A nanobody against a Bacillota zinc-ribbon domain-containing protein

An arginine stood out on the largely acidic, helical site of the target, a zinc-ribbon domain-containing protein from Bacillota. In the starting model it hydrogen-bonded to the backbone of the nanobody's third binding loop, CDR3.

Target sequence: MSTFEDVISKAKSVAETAGKKTSDFIETTRLKIEVSELEKDMASIMEGLGRLVYDSRKAGEDVSSMIDDCVLRIDDCQAKIDELRKKIDAYRYLVRCKGCGTPNPDDAAFCKKCGVKIEI

Starting nanobody: QVQLQESGGGLVQPGGSLRLSCAASGFTFRDYDMYWVRQAPEKGLEWVSTIFGRSGRTYYKDSVKGRFTVSRDNAKNTLYLQMNSLKPEDAAQYYCATILSGPGGGFYRGQGTQVTVSS

Computed backbone of the complex, before any changes:
Amino acid sequence: MSTFEDVISKAKSVAETAGKKTSDFIETTRLKIEVSELEKDMASIMEGLGRLVYDSRKAGEDVSSMIDDCVLRIDDCQAKIDELRKKIDAYRYLVRCKGCGTPNPDDAAFCKKCGVKIEI
Amino acid sequence: QVQLQESGGGLVQPGGSLRLSCAASGFTFRDYDMYWVRQAPEKGLEWVSTIFGRSGRTYYKDSVKGRFTVSRDNAKNTLYLQMNSLKPEDAAQYYCATILSGPGGGFYRGQGTQVTVSS
């Protein structure tokens, strides 16, 4: 009986699994850091928008185009965050329901919370 | 007191380049995000670019992306805007700006510098 070959085969499988999990952890950590930085950027834009609107109303200054651009920048930050969160979820084999946002296994047919069909 | 002084504007032909500078004082420059905004005749203030204080992350209005580069030198309390491939629609009064937090905070900008693009 080839007990030595069995041990080697098991060791290779364990090493491959550990390498995959380590790579996934490093990549998801990098993505989470990027999300956090974008969230801080978006919060800064939001505060700036509030102060811009307040100051412009007191001064009677037309800042409509600048307000519109701030809104577009906020939406851009949110879209980037959503895309990064999809990548993070994929490393955990999850997909979010478009109806309620609940994370589900990526092989689910219907959302476990609201019953809407899961689309990948 | 907050002071922002822009310089480097001028007259250029389409396709030309200019580098704007903004000297800042009266606040802890490295801690605050800085903005370039512009105003053309008969228009309100238009956001152009942002550079974040602590992260250094930059953002650009889509129409200037790839042509303009914002940068900062925290040791010199100076904000820069490198403008390449200038177009007639870029002609405006350019302001550097910041938004200060806390009591007495708000939106501050300098007097601006004129950029004119004509053939």
């Amino acid at each position: 009986m080839s007990t030595f070959e069995d041990v080697i085969s098991k060791a290779k499988s364990v090493a491959e699994t550990a390498g995959k999990k380590t790579s996934d952890f490093i990549e998801t950590t990098r993505l989470k850091i990027e999300v956090s930085e974008l969230e801080k950027d978006m919060a800064s834009i939001m505060e700036g928008l509030g102060r811009l609107v307040y100051d412009s109303r007191k001064a009677g200054e037309d800042v409509s185009s600048m307000i519109d651009d701030c809104v577009l920048r906020i939406d851009d930050c949110q879209a980037k965050i959503d895309e990064l969160r999809k990548k993070i979820d994929a490393y955990r084999y999850l997909v979010r329901c478009k109806g309620c946002g609940t994370p589900n296994p990526d092989d689910a047919a219907f959302c476990k919370k609201c019953g809407v069909k899961i689309e990948i | 007191q907050v002071q922002l002084q822009e310089s480097g504007g001028g007259l250029v032909q389409p396709g030309g380049s200019l580098r704007l500078s903004c000297a800042a004082s009266g606040f802890t420059f490295r801690d605050y995000d800085m903005y370039w905004v512009r105003q053309a005749p008969e228009k309100g203030l238009e956001w152009v670019s942002t550079i974040f204080g602590r992260s250094g992350r930059t953002y650009y209005k889509d129409s200037v992306k790839g042509r303009f580069t914002v940068s900062r030198d925290n040791a010199k309390n100076t904000l820069y805007l490198q403008m390449n491939s200038l177009k007639p629609e870029d002609a405006a009064q350019y302001y550097c700006a910041t938004i200060l937090s806390g009591p007495g905070g708000g939106f501050y900008r300098g007097q601006g510098t004129q950029v004119t693009v004509s053939s």

All structures and binding changes came from a model's predictions, not from measurements. Numbering ran sequentially along each chain, without an antibody scheme. Every mutation was made in the working design, the best nanobody so far.

1. In D33→T + F52→H + G105→W, the original D33 had hydrogen-bonded to target S44, F52 had rested against target D41 and S44, and the G105 backbone had bonded to that arginine, R51. Introducing these mutations brought a predicted decline in binding. No reliable pose emerged, so contacts could not single out a cause.

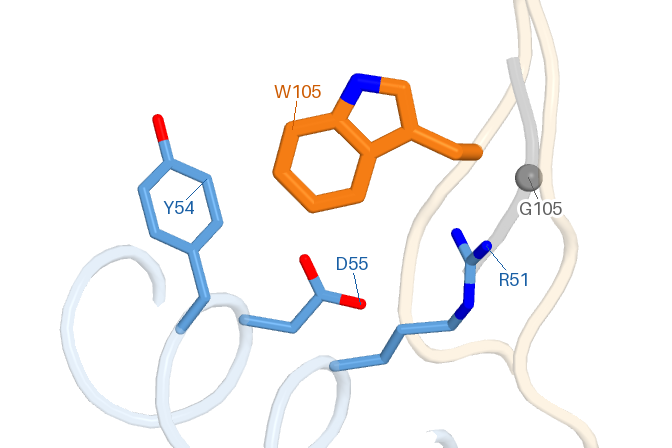
G105→W beside target R51, Y54 and D55, with the old residue gray, the new orange and the target's residues blue. Each close-up shows one of several predicted models, with close polar atoms joined by dashes; some don't hold up in repeat predictions, and the text doesn't count them.

2. D33→Q + Y59→F + G106→I altered the hydrogen-bond partners of target S44 and D41, and a glycine that grazed target R51 and D55. Through these mutations, predicted affinity fell. The pose was uncertain, but phenylalanine's lack of a hydroxyl for target D41 may have contributed.

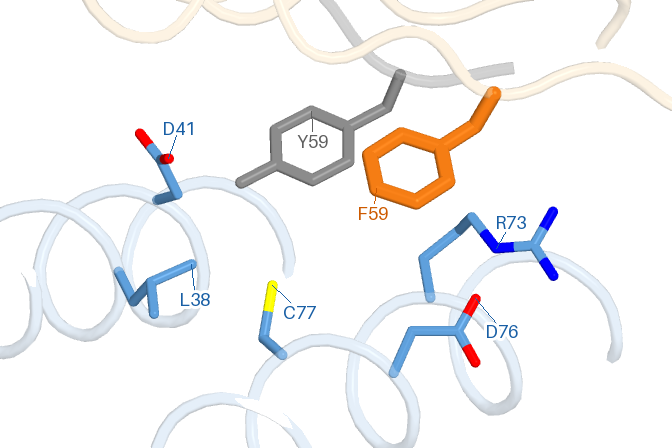
Y59→F near target D41, R73 and C77.

3. F52→T + Y59→F + S101→G changed both rings lying against target D41 and a serine hydrogen-bonded to target E47. The working design remained the better predicted binder. The variant found no dependable placement, and lost packing could not be separated from lost hydroxyls as the reason.

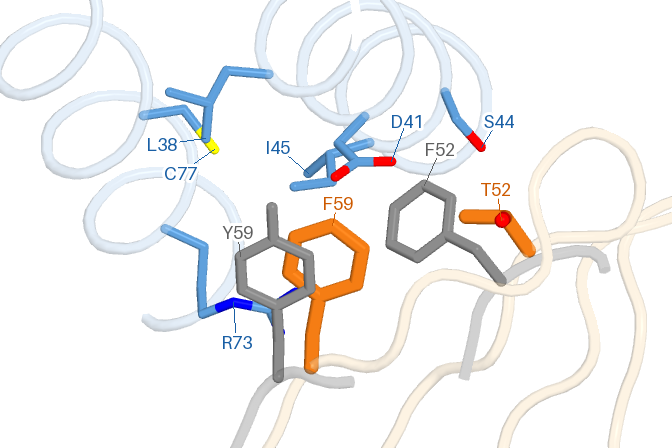
Y59→F and F52→T near target D41, S44 and C77.

4. I99→W replaced a CDR3 side chain nestled against target G48 and R51. Relative to the working design, it weakened the modelled association. No convincing complex formed. Glycine leaves a shallow hollow on a helix, which perhaps accommodated isoleucine but not a broad indole.

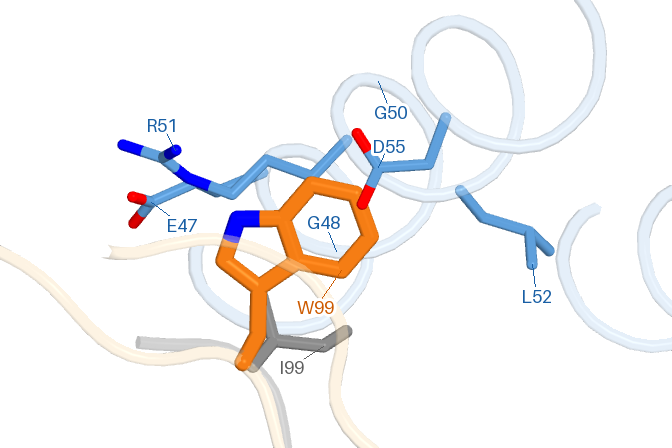
I99→W, overlaid on the earlier pose, near target G48, R51 and L52.

5. F52→K + I99→Y + G105→Q changed the residues touching target D41 and S44, G48 and R51, and R51, respectively. Following these mutations, the complex showed impaired predicted binding. Its geometry was unresolved; a possible attraction between lysine and target D41 apparently did not offset the combined disturbance.

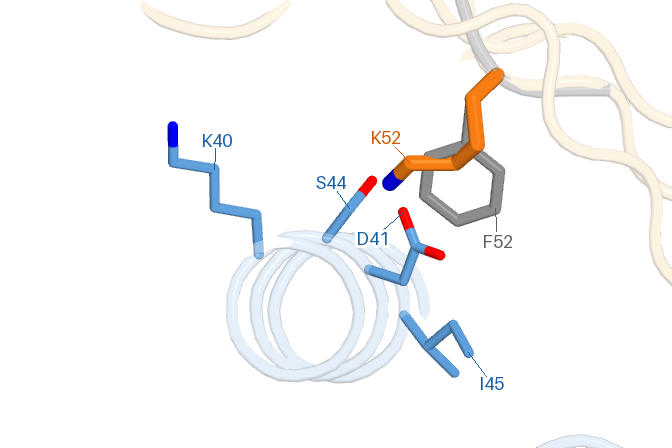
F52→K, overlaid on the earlier pose, near target D41 and S44.

6. D33→E + S101→Y + G105→L replaced hydrogen-bond partners of target S44, E47 and R51. They made the nanobody a poorer predicted binder than the working design. No clear pose resulted, possibly because the larger side chains crowded the helix.

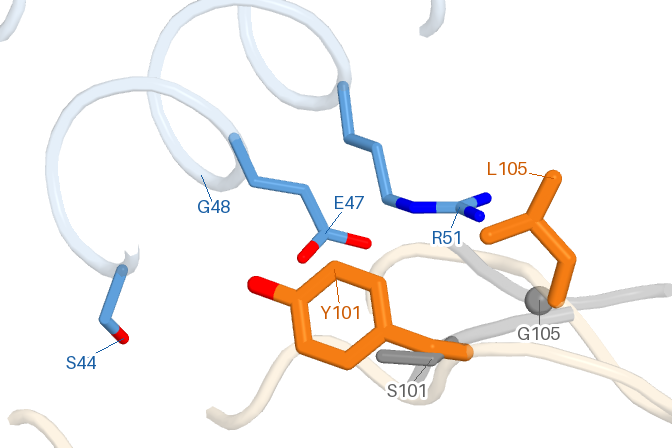
S101→Y and G105→L, overlaid on the earlier pose, near target E47 and R51.

7. Y59→K removed a CDR2 tyrosine that hydrogen-bonded to target D41 and leaned on target C77. Introducing lysine gave a decline in computed binding. The nanobody could not be placed reliably, suggesting that a positive charge near target acids was no substitute for the ring and its hydroxyl.

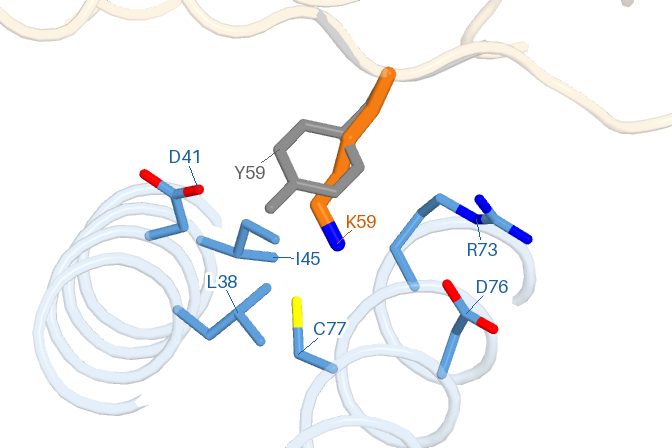
Y59→K, overlaid on the earlier pose, near target D41, D76 and C77.

8. In L100→E + G106→W + F107→R, the L100 backbone had bonded to target R51, G106 had brushed it, and F107 had covered target L52 and M66. With these modifications, expected affinity fell. No trustworthy pose remained, and putting charge on that hydrophobic patch was one plausible cost.

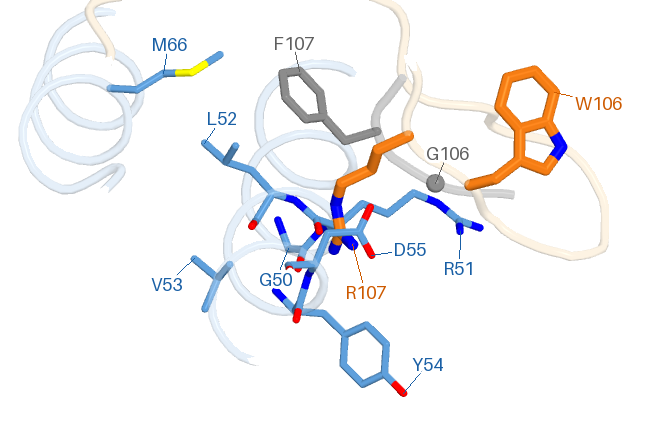
F107→R and G106→W, overlaid on the earlier pose, near target L52, D55 and M66.

9. D33→E + R57→G + G105→E changed the partners of target S44, D41 and R51, the R57 contact being a salt bridge. The working design was predicted to bind better. The variant's placement was doubtful; each mutation made the nanobody more negative, perhaps unsuitably for an acidic site.

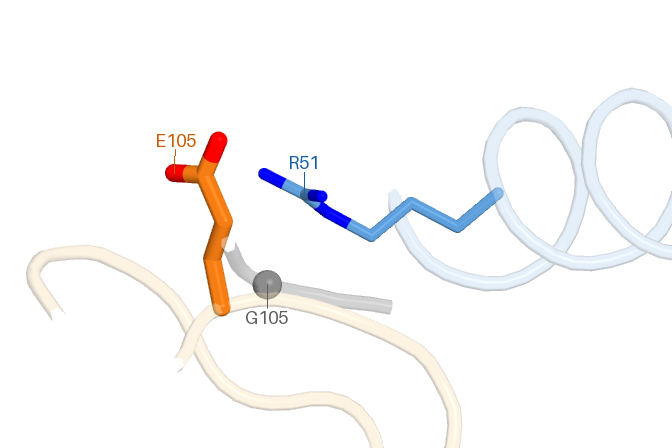
G105→E, overlaid on the earlier pose, beside target R51.

10. I99→Q + G102→W + F107→R replaced the hydrophobic side chains over target G48, L52 and M66, and a glycine skimming target R51. Relative to the working design, the computed association weakened. No firm pose appeared, possibly because polar groups now faced a nonpolar surface.

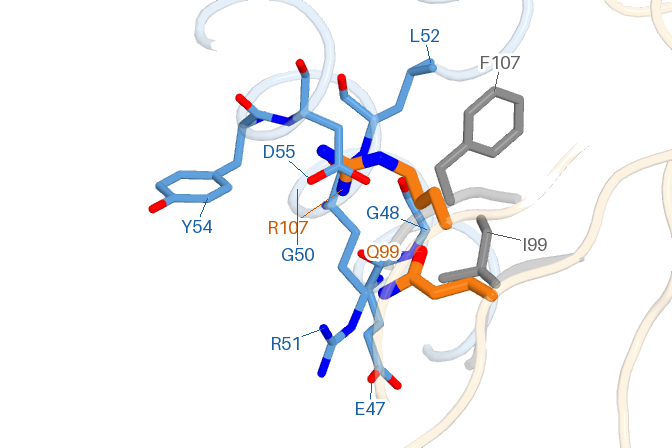
F107→R and I99→Q, overlaid on the earlier pose, near target G48, L52 and D55.

11. In F52→T + S55→T + S101→T, F52 had lain against target D41 and S44, S55 had grazed target D41, and S101 had bonded to target E47. Following these mutations, the complex showed greatly improved predicted binding, and the variant became the working design. T101 rested against target E47, while T52 and T55 made no persistent contact. The pose shifted: binder D33 gained a salt bridge to target R73, binder Y35 settled against target M66 and R73, and binder R57 lost its bridge to target D41. This reseating probably explained the gain, though no single mutation could be credited.

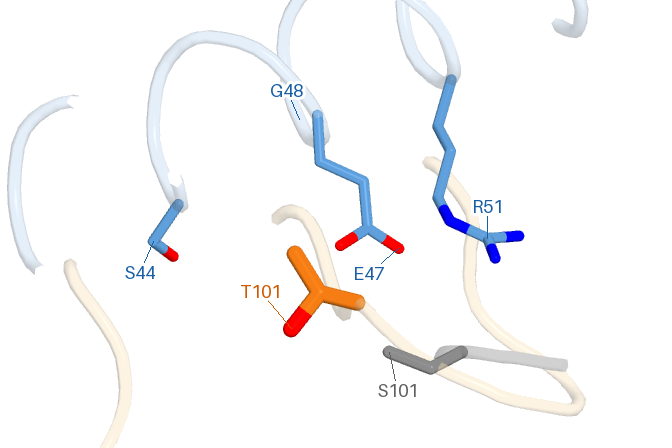
S101→T near target S44, E47, G48 and R51.

12. T101→D replaced the threonine lying against target E47. It made the nanobody a far poorer predicted binder than the new working design. No credible pose was found, plausibly because the neighbouring carboxylates repelled each other.

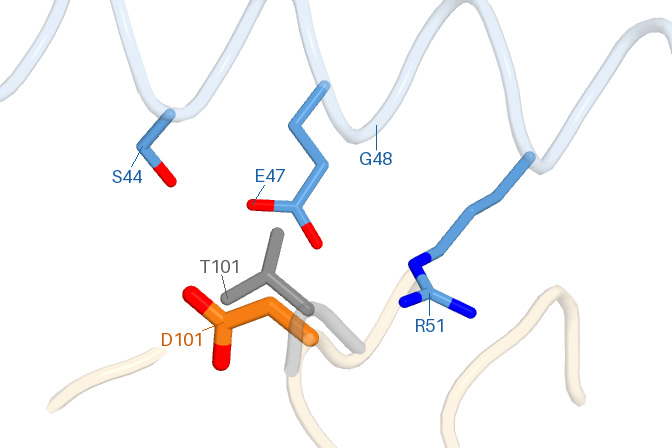
T101→D, overlaid on the earlier pose, near target E47 and R51.

13. In I99→D + L100→E + F107→Y, I99 had touched target G48 and L52, L100 had brushed target R51, and F107 had covered target L52, D55 and M66. Introducing these mutations produced a steep decline in predicted binding. The nanobody moved elsewhere, with D99 and E100 forming salt bridges to target K12 and Y107 meeting target E5 and I8. The more polar loop probably no longer suited its former patch.

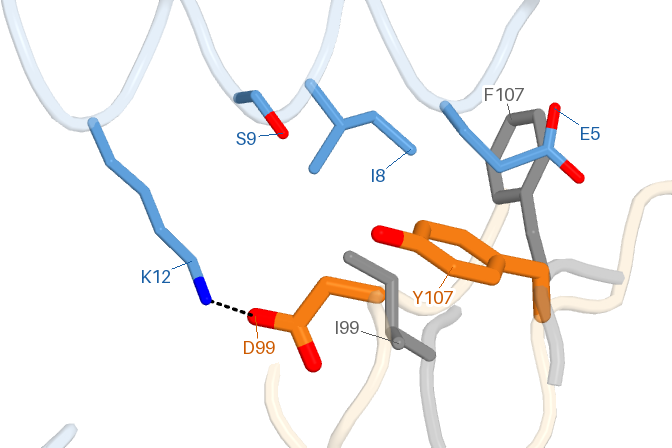
F107→Y and I99→D near target E5, I8 and K12, with the old binder laid onto the new pose.

14. D33→G + G102→E + F107→N changed the salt-bridge partner of target R73, a glycine whose backbone bonded to target E47 and R51, and the ring over target L52 and M66. Through these mutations, modelled affinity fell sharply. The pose was indeterminate, and disruption of any of those contacts could have been responsible.

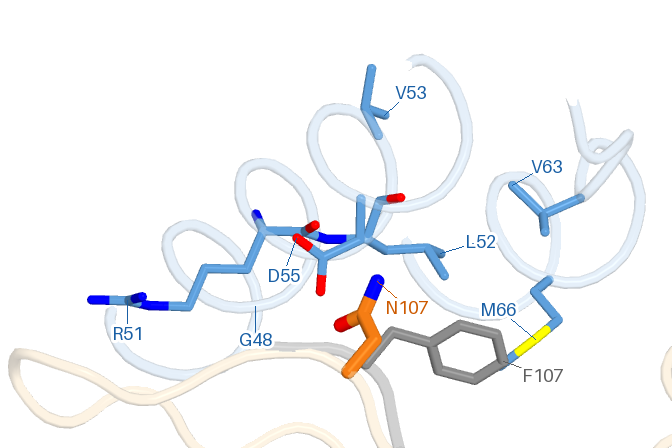
F107→N, overlaid on the earlier pose, near target L52, D55 and M66.

15. G53→A added a methyl group at a CDR2 position with no lasting target contact. The working design was outperformed in predicted binding, and this variant took its place. A53 made no steady contact either, so its contacts did not explain the gain. Alanine may have restrained the loop.

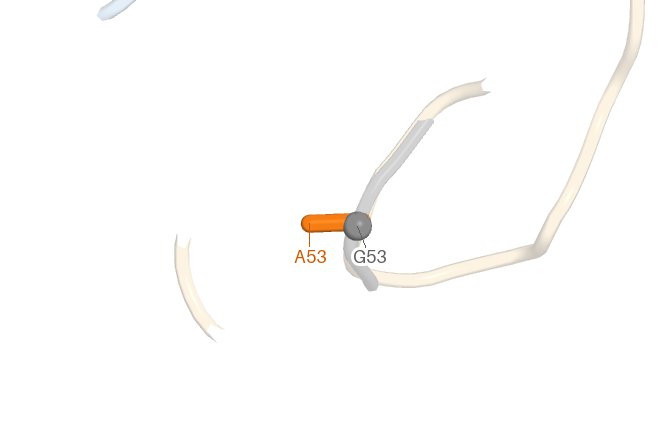
G53→A, with no target residue close enough to be drawn.

16. G105→E gave a side chain to a glycine whose backbone bonded to target R51. Relative to the working design, it greatly weakened the predicted association. E105 only grazed R51, and binder Y35, L45 and R54 lost their respective packing with target R73, backbone bond to target S65 and salt bridge to target E34. The backbone geometry that glycine allowed apparently mattered more than an opposite charge near the arginine.

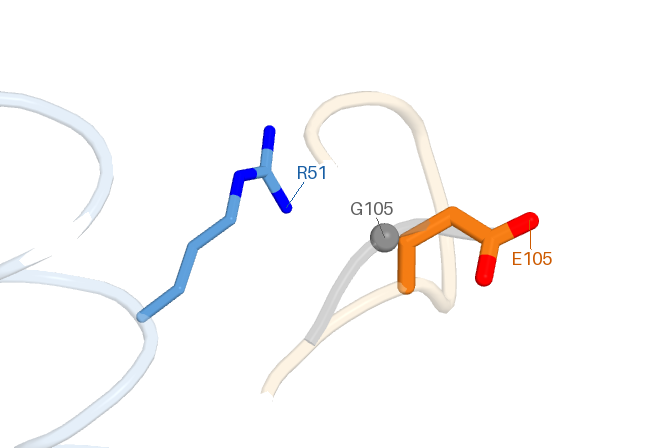
G105→E beside target R51.

17. F107→R, now alone, replaced the residue that lay over target L52, D55 and M66 and bonded to D55 through its backbone. Following this mutation, predicted binding was severely impaired. No reliable arrangement emerged. Although arginine could in principle pair with target D55, the leucine and methionine probably required a hydrophobic partner.

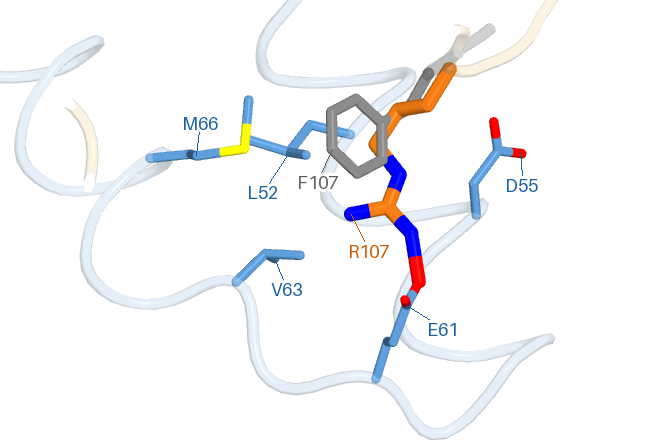
F107→R near target L52, D55, E61 and M66.

The best design carried F52→T + G53→A + S55→T + S101→T and was predicted to bind far better than the starting nanobody, with a confidently modelled interface.

Final sequence: QVQLQESGGGLVQPGGSLRLSCAASGFTFRDYDMYWVRQAPEKGLEWVSTITARTGRTYYKDSVKGRFTVSRDNAKNTLYLQMNSLKPEDAAQYYCATILTGPGGGFYRGQGTQVTVSS

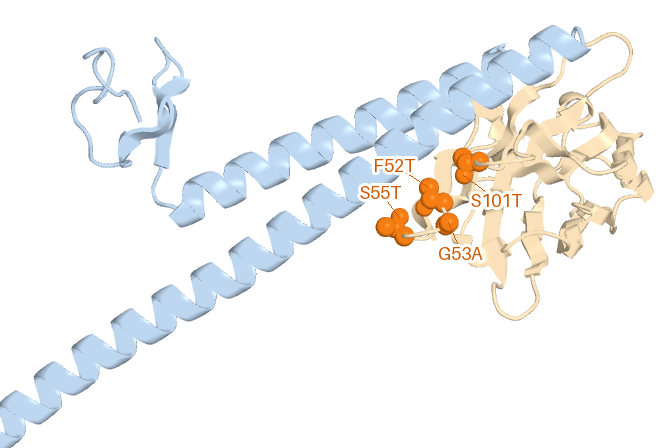
The whole final complex, with the target pale blue, the binder pale orange and side chains that differ from the start as orange spheres.

The predictions favored a hydrophobic centre: an aliphatic binder I99 over target G48 and L52, and an aromatic F107 over target L52 and M66, with binder Y35, V37 and W47 also meeting M66. Beside it, they favored a small, uncharged T101 against target E47, and glycines at binder positions 102 and 105 offering backbone hydrogen bonds to target R51.

Around this centre, the final model paired opposite charges: binder D33 with target R73, binder R54 with target E34 and D41, binder R57 with target D76, and binder R109 with target E61. Binder Y59 laid its ring against target R73 and hydrogen-bonded to target D76. Small residues at binder positions 52, 53 and 55 accompanied this pose without steady contacts of their own.

The predictions disfavored tryptophan at binder position 99, acids at 101 or 105, and positive charges in place of the rings at 59 (tested in the starting pose) or 107. A nearby opposite charge on the target was not sufficient reason to give up close packing or a backbone hydrogen bond.